Review of an 80-residue minibinder against an FeoA-like domain protein

The surface this binder covers is a greasy patch with charge around its edge. An exposed strand and a neighboring helix supply the oily part, a loop rich in glycine and proline forms one border, and basic and acidic side chains sit close together at the other. The target is the ferrous iron transporter FeoA-like domain-containing protein from Alphaproteobacteria; the sequence shown may be only one domain of it. Every structure and every binding effect described here was computed, and none was measured.

Target sequence: MLLSEMKKGAAGRISAISAEDPLIEAKLREIGFAENDAVELAHIGPLGRTPVCVRLNRTLIALRLDEAKAISVSLDP
Starting binder: PKITVEYDKENHTLTITIPDESEETLKVLFNIMDQAMKVGGTVLVNLPDGEVIKSLPRPPKSDNITIEFDPDKGELTIRQ

Folding the sequences together gives this model.
């Protein structure tokens, strides 16, 4: 499922990072997003919009919706 | 205690400090963040527990951005 589709408190591991805009993928990787890293959805803006706040390896990162849509997550059991 | 907002025009960085994580405070915070993240730059949020939220940086949409915050009304004004 996409990170943008997760509910507050959901956790999983990144399974893919892909966006039509290659600058989005590059920026996500630069800040530390990578396949198999753990993520947790910490906060989400009204109506599932910006900001999408995720915890990546103890770091809180705020994403725009188009950035959050670039991240696929395999939810934890 | 009130939400504070400081804008560093040289580095295009908006720093928000919140006094608590009540539902009311978070609603104001998320509204500020939504507006600020649309104009680019970097948004930082200082949480009461000492954690920091950092936005994914983007180039600012304009060099002439001015940002003002009314702490009494919780209202952000962005001019380009």

In the starting model, the binder met the target with its first helix, its fourth strand and the loop after that strand. Binder F30 and M33 leaned on the target's loop around P46 and P51, with D34 beside T50. Binder M37 covered target A62 and L63. Along strand 4, binder E51 paired with target R55, I53 sat over C53, L60 and A62, and K54 joined its backbone to that of L60 and A62. In the loop, binder L56 filled a pocket lined by target K27, L28, I31 and L63, while R58 reached the acids D66 and E67. Each round below was built on the best design so far.

Round 1 was M37→E + L56→V. M37, on helix 1, had covered target A62, L63 and R64, and its backbone hydrogen-bonded to R64; L56 had filled the pocket and made backbone hydrogen bonds to A62 and R64. The pair was expected to hurt, and the starting design stayed in place. E37 gained a salt bridge with target R64 but left A62 and L63, while V56 kept only I31 and E67. Lost greasy contact is a likely reason, though the swaps can't be separated.

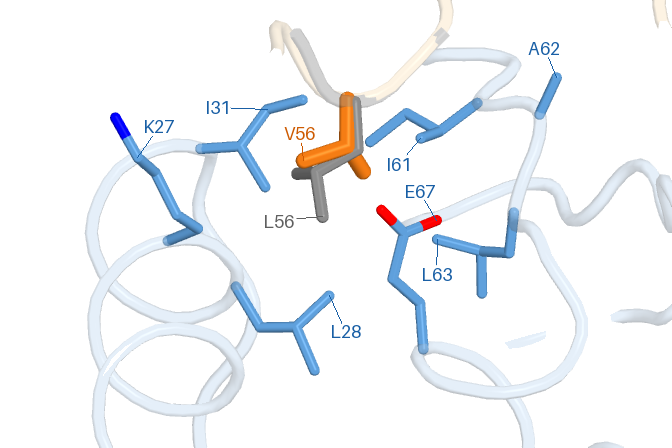
Close-up of the binder's L56→V swap, old side chain gray and new one orange, with target K27, L28, I31, I61, A62, L63 and E67 in blue. These views use one predicted model apiece and draw its polar contacts as dashes; some don't hold up in repeat predictions, and the text doesn't count them.

Round 2 was L26→V + R58→W. Helix residue L26 had only grazed target H43; R58, in the loop, had paired with D66 and E67 while lying against R64, a like charge. The prediction was a loss, so nothing was carried forward. V26 settled on H43, but W58 held no steady contact with the target, and L56 lost its backbone hydrogen bonds. Tryptophan has no positive charge to offer the two acids, which probably mattered.

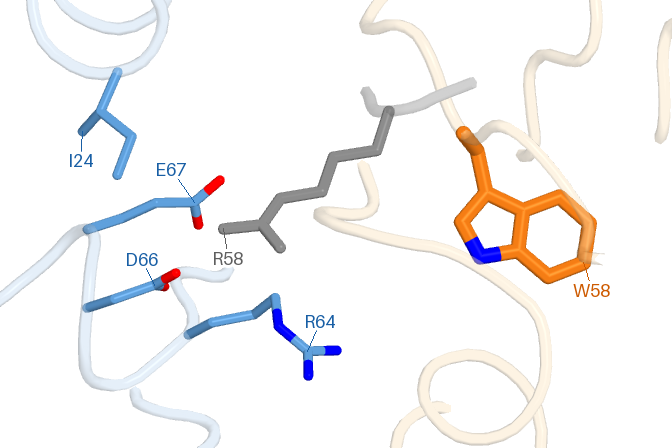
Close-up of the binder's R58→W swap, with target I24, R64, D66 and E67.

Round 3 was S55→F + L56→Y. S55, at the end of strand 4, had come near target I31 and A62 without settling on either, and L56 was still in its pocket. This was expected to hurt badly: the model no longer placed the binder reliably, and the best design so far was kept. With no dependable pose there are no new contacts to read. Two bulky aromatic rings in place of smaller side chains may have been too much for this spot, but neither can be blamed alone.

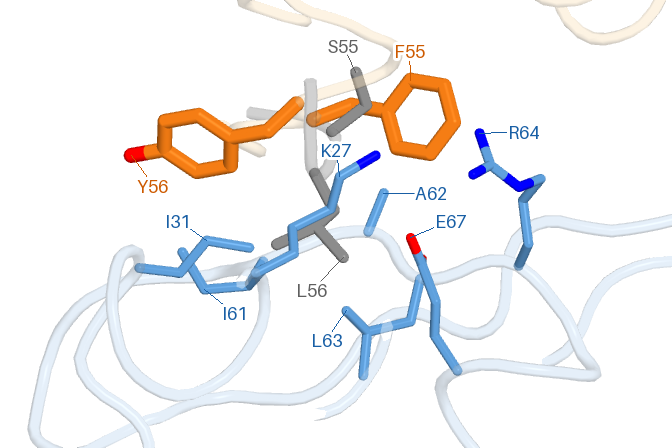
Close-up of the binder's L56→Y and S55→F swaps, with target K27, I31, I61, A62, L63, R64 and E67.

Round 4 was V52→Q + P57→D. V52 had brushed target L60 from strand 4, and loop residue P57 had come near K27 and I31. Little change was expected, and the design was not adopted. Q52 still brushed L60 and D57 stayed near K27. Elsewhere, D34 gained a hydrogen bond to T50, while I53 lost C53 and L56 lost its backbone bond to A62. Neither position had carried much contact, which fits the flat result.

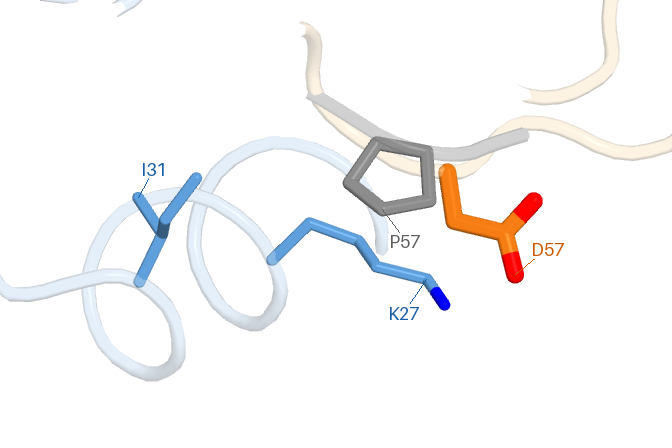
Close-up of the binder's P57→D swap, with target K27 and I31.

Round 5 was V5→A + K54→R. V5, on strand 1, had no steady contact with the target; K54 had contributed only backbone hydrogen bonds to L60 and A62. The pair was expected to help, and it became the best design so far, with A5 and R54 carried forward. R54 kept the backbone bonds and also lay against target I31. F30 reached C53, and D34 hydrogen-bonded to T50. The longer reach of arginine may have contributed, but V5→A came along with it.

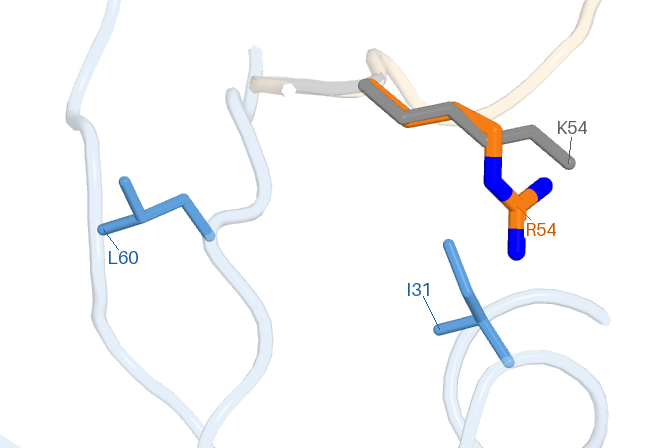
Close-up of the binder's K54→R swap, with target I31 and L60.

Round 6 was K27→E + L47→K. The binder's own K27, on helix 1, had come near target P46, and L47, on strand 3, near L60. The outcome was predicted to be worse, and the round 5 design remained the base. E27 had no steady contact, and K47 ended up close to target R55. Two positive charges repel, so K47 is a reasonable suspect, though not an isolated one.

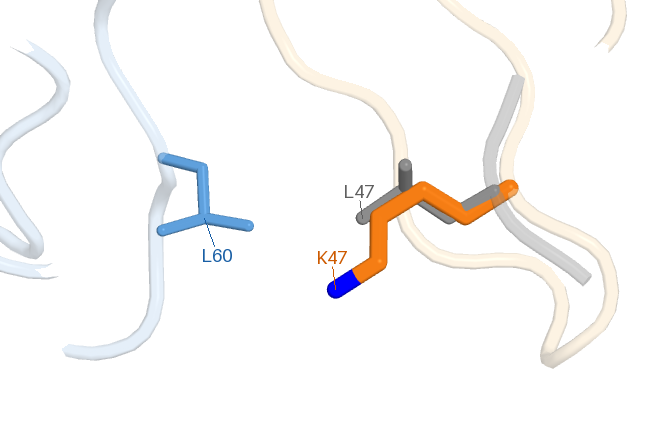
Close-up of the binder's L47→K swap, with target L60.

Round 7 was L47→F + R54→Y. L47 was again near target L60; R54 lay on I31 and held its backbone bonds to L60 and A62. The swaps were expected to hurt and were dropped. Yet Y54 kept all of those contacts, and F47 merely moved near H43. The contacts don't explain the loss.

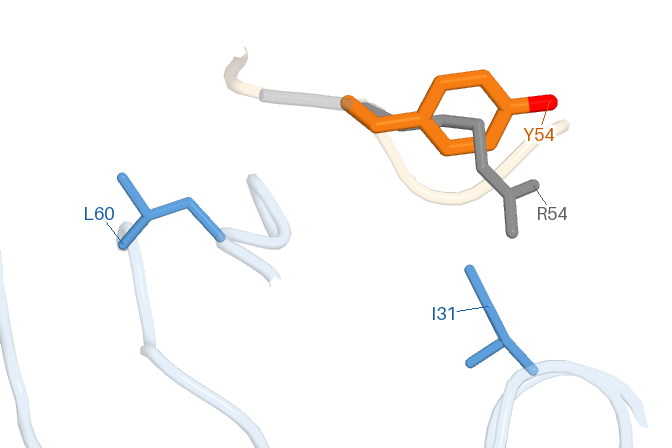
Close-up of the binder's R54→Y swap, with target I31 and L60.

Round 8 was G40→E + L56→R. G40, in a loop, had come near target R64, and L56 was in its pocket with both backbone bonds. A large loss was predicted, and the best design so far stood. R56 did form a salt bridge with target E67, but it also sat near K27, a like charge, and gave up L28, L63 and the backbone bonds. E40 touched nothing steadily. Charge in a largely greasy pocket is the probable problem.

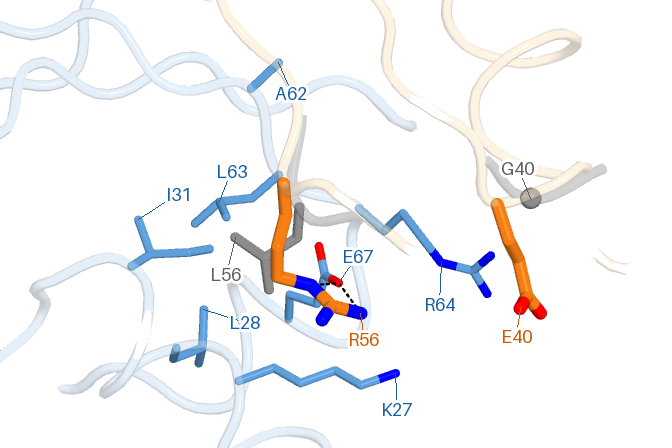
Close-up of the binder's L56→R and G40→E swaps, with target K27, L28, I31, A62, L63, R64 and E67.

Round 9 was I53→T + R54→G. I53 had sat over target C53, L60 and A62 from the middle of strand 4, next to R54 with its hold on I31. This was expected to hurt badly, with the binding pose no longer reliable, and neither swap was kept. Threonine is smaller and more polar than isoleucine, and glycine has no side chain at all, so lost greasy surface is a plausible cause.

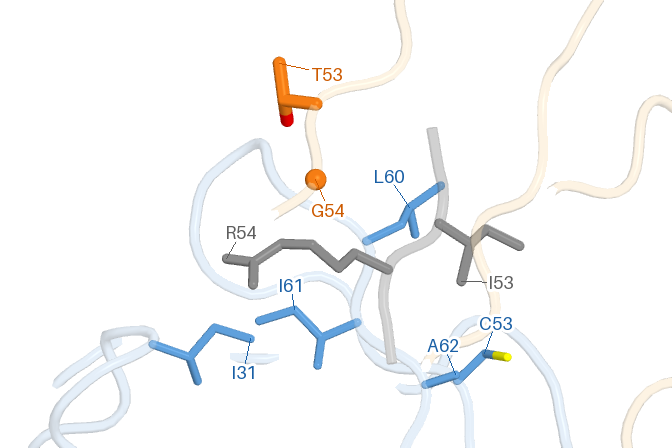
Close-up of the binder's I53→T and R54→G swaps, laid onto the earlier design's pose, with target I31, C53, L60, I61 and A62.

Round 10 was F30→Y + M37→I. F30 had covered target H43, G45, P46, P51 and C53; M37 had covered P51, A62, L63 and R64, with a backbone bond to R64. The pair was expected to hurt, so both old residues stayed. Y30 gained a hydrogen bond to H43 and touched I44, but lost C53. I37 kept only R64. Isoleucine's shorter side chain may simply reach less of the patch than methionine's.

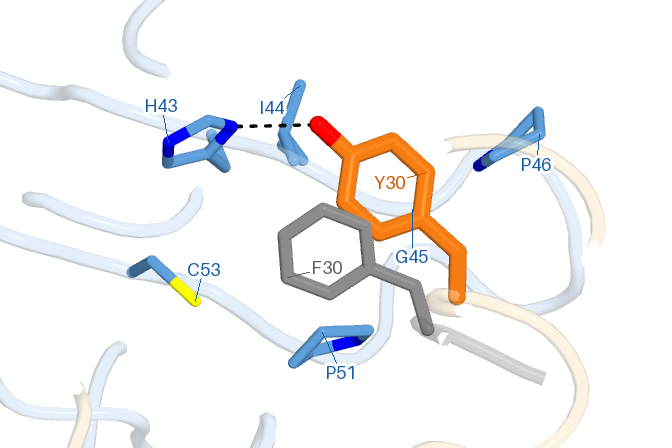
Close-up of the binder's F30→Y swap, with target H43, I44, G45, P46, P51 and C53.

Round 11 was V52→A + I53→V. V52 had brushed target L60, and I53 had covered C53, L60 and A62. The predicted loss was large, and the best design so far did not change. V53 held only L60, and the F30 contact with C53 and the D34 bond to T50 also went. Both swaps trimmed greasy bulk from strand 4, the likeliest reason.

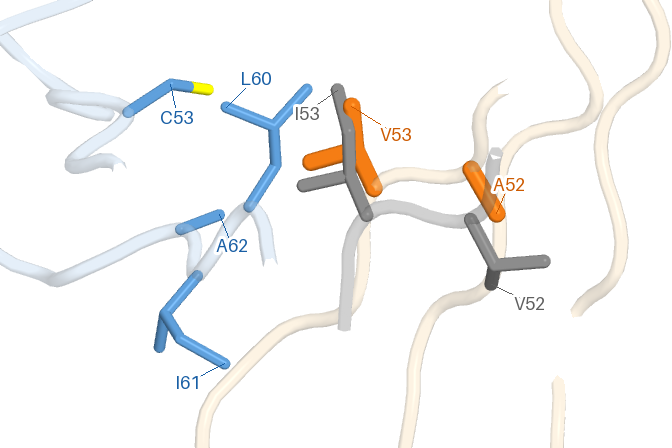
Close-up of the binder's I53→V and V52→A swaps, with target C53, L60, I61 and A62.

Round 12 was I53→L + L56→M. These were the same strand and pocket positions, with I53 on C53, L60 and A62 and L56 in its pocket. Binding was expected to stay about level, and the swaps were not adopted. L53 kept its contacts and added I61, and M56 kept everything L56 had. Against that, F30 lost C53 and D34 lost T50's hydrogen bond. Greasy side chains of similar size seem interchangeable here.

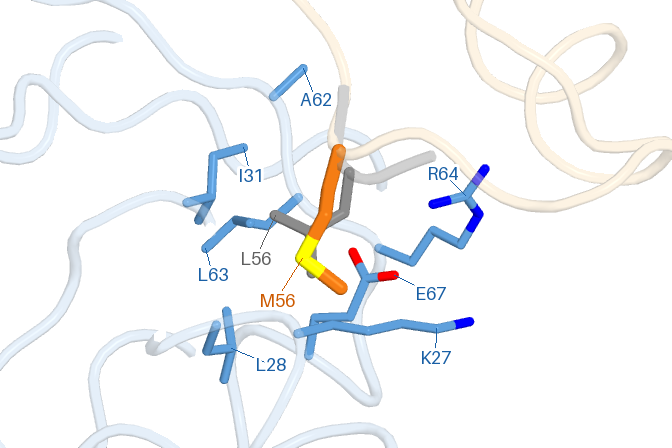
Close-up of the binder's L56→M swap, with target K27, L28, I31, A62, L63, R64 and E67.

Round 13 was K27→E + R54→K. The binder's K27 had only neared target P46, and R54 had I31 plus its backbone bonds. No real difference was predicted, so R54 stayed. K54 let go of I31 but kept the backbone bonds, and F30 lost C53. The I31 contact therefore may not be worth much, unless K27→E offset its loss.

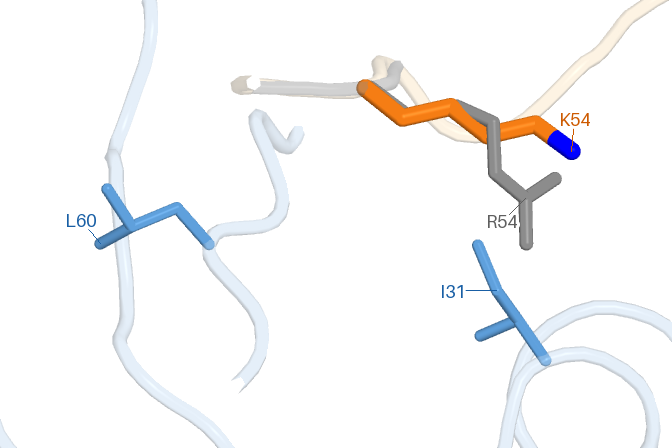
Close-up of the binder's R54→K swap, with target I31 and L60.

Round 14 was E24→K + F30→L. E24, on helix 1, had no steady contact with the target; F30 had covered H43, G45, P46, P51 and C53. The pair was expected to help and became the best design so far, carrying K24 and L30 forward. L30 kept H43, G45 and P51 but gave up P46 and C53, while L26 picked up H43. Contacts alone don't account for the gain, and the swaps were not tested apart.

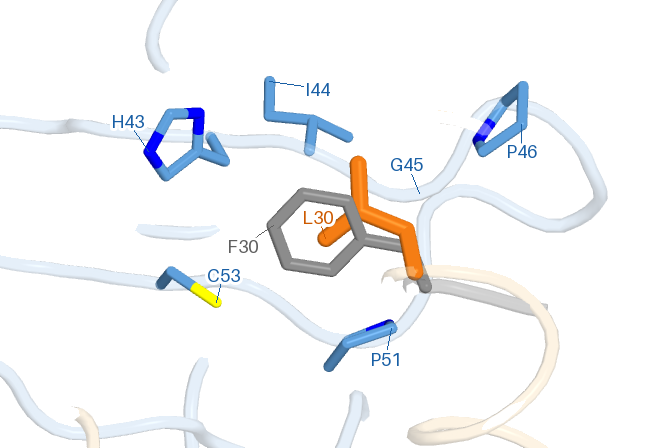
Close-up of the binder's F30→L swap, with target H43, I44, G45, P46, P51 and C53.

Round 15 was V52→L + S55→P. V52 had brushed target L60, and S55 had come near I31 and A62. The prediction was a severe loss without a trustworthy pose, and the round 14 design was kept. Proline lacks the backbone hydrogen that strands use for pairing, so S55→P may have disturbed strand 4, though V52→L was also present.

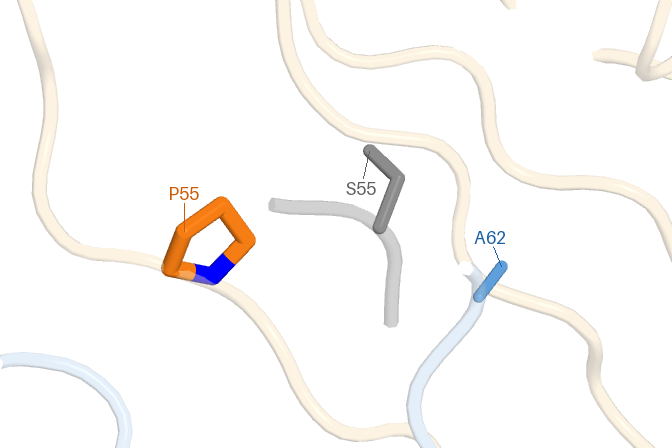
Close-up of the binder's S55→P swap, laid onto the earlier design's pose, with target A62.

Round 16 was R58→W + P59→W. R58 had paired with target D66 and E67 and lain against R64; P59 had no steady contact. The pair was expected to hurt and was not adopted. This time W58 did bind the surface, covering L23, I24, K27 and R64 and hydrogen-bonding to E67, but the salt bridges were gone, as were the L56 backbone bonds. Losing the positive charge again fits the result.

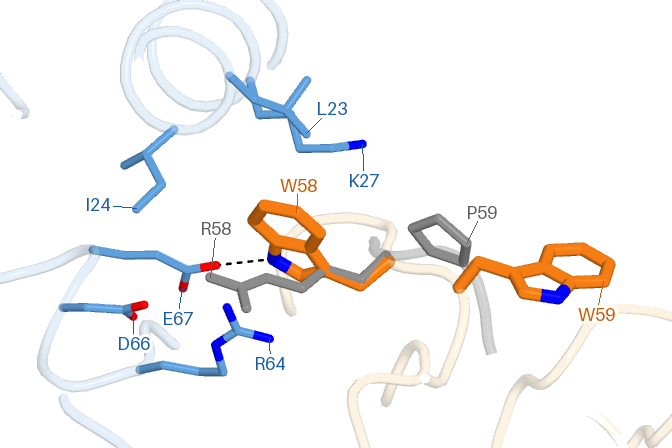
Close-up of the binder's R58→W and P59→W swaps, with target L23, I24, K27, R64, D66 and E67.

The best design overall was therefore the one from round 14, which differs from the start by V5→A, K54→R, E24→K and F30→L. It is expected to bind far better than the starting design, though whether it truly binds is unknown.

Final binder: PKITAEYDKENHTLTITIPDESEKTLKVLLNIMDQAMKVGGTVLVNLPDGEVIRSLPRPPKSDNITIEFDPDKGELTIRQ

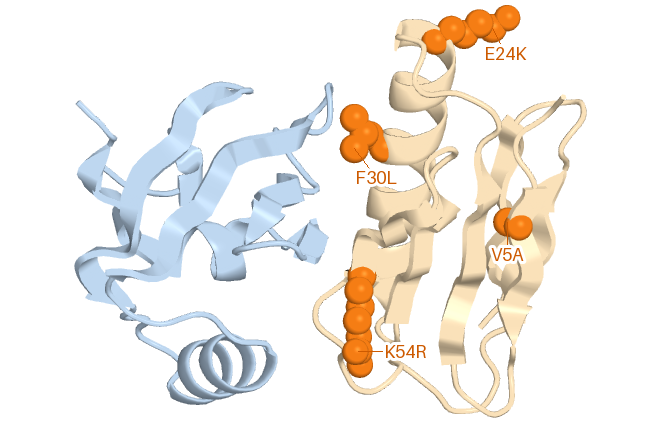
The whole final complex, target in pale blue and binder in pale orange, with the side chains that differ from the start shown as orange spheres.

What the predictions favor is a greasy core with well-placed charge at its edges. Position 56 wants a medium-sized greasy side chain: leucine or methionine held the pocket, while valine, arginine and tyrosine each appeared in losing pairs. Position 53 wants isoleucine or leucine over target L60 and A62; the pairs with valine or threonine fared much worse. Methionine suits position 37, where glutamate and isoleucine both gave up contact with A62 and L63. At position 30, leucine came with a gain and tyrosine with a loss.

For charge, keep arginine at 58 to face target D66 and E67, since tryptophan was in a losing pair twice. E51 opposite target R55 and D34 beside T50 were never changed, and are sensible to keep. At 54, arginine or lysine looks acceptable, and tyrosine or glycine riskier. Leave L47 and S55 alone, because every pair that altered them was expected to hurt. Above all, avoid shrinking the greasy side chains on strand 4 or putting charge into the pocket at 56. Nearly all of this comes from paired swaps, so single swaps at 30, 54 and 56 would be the most useful next test.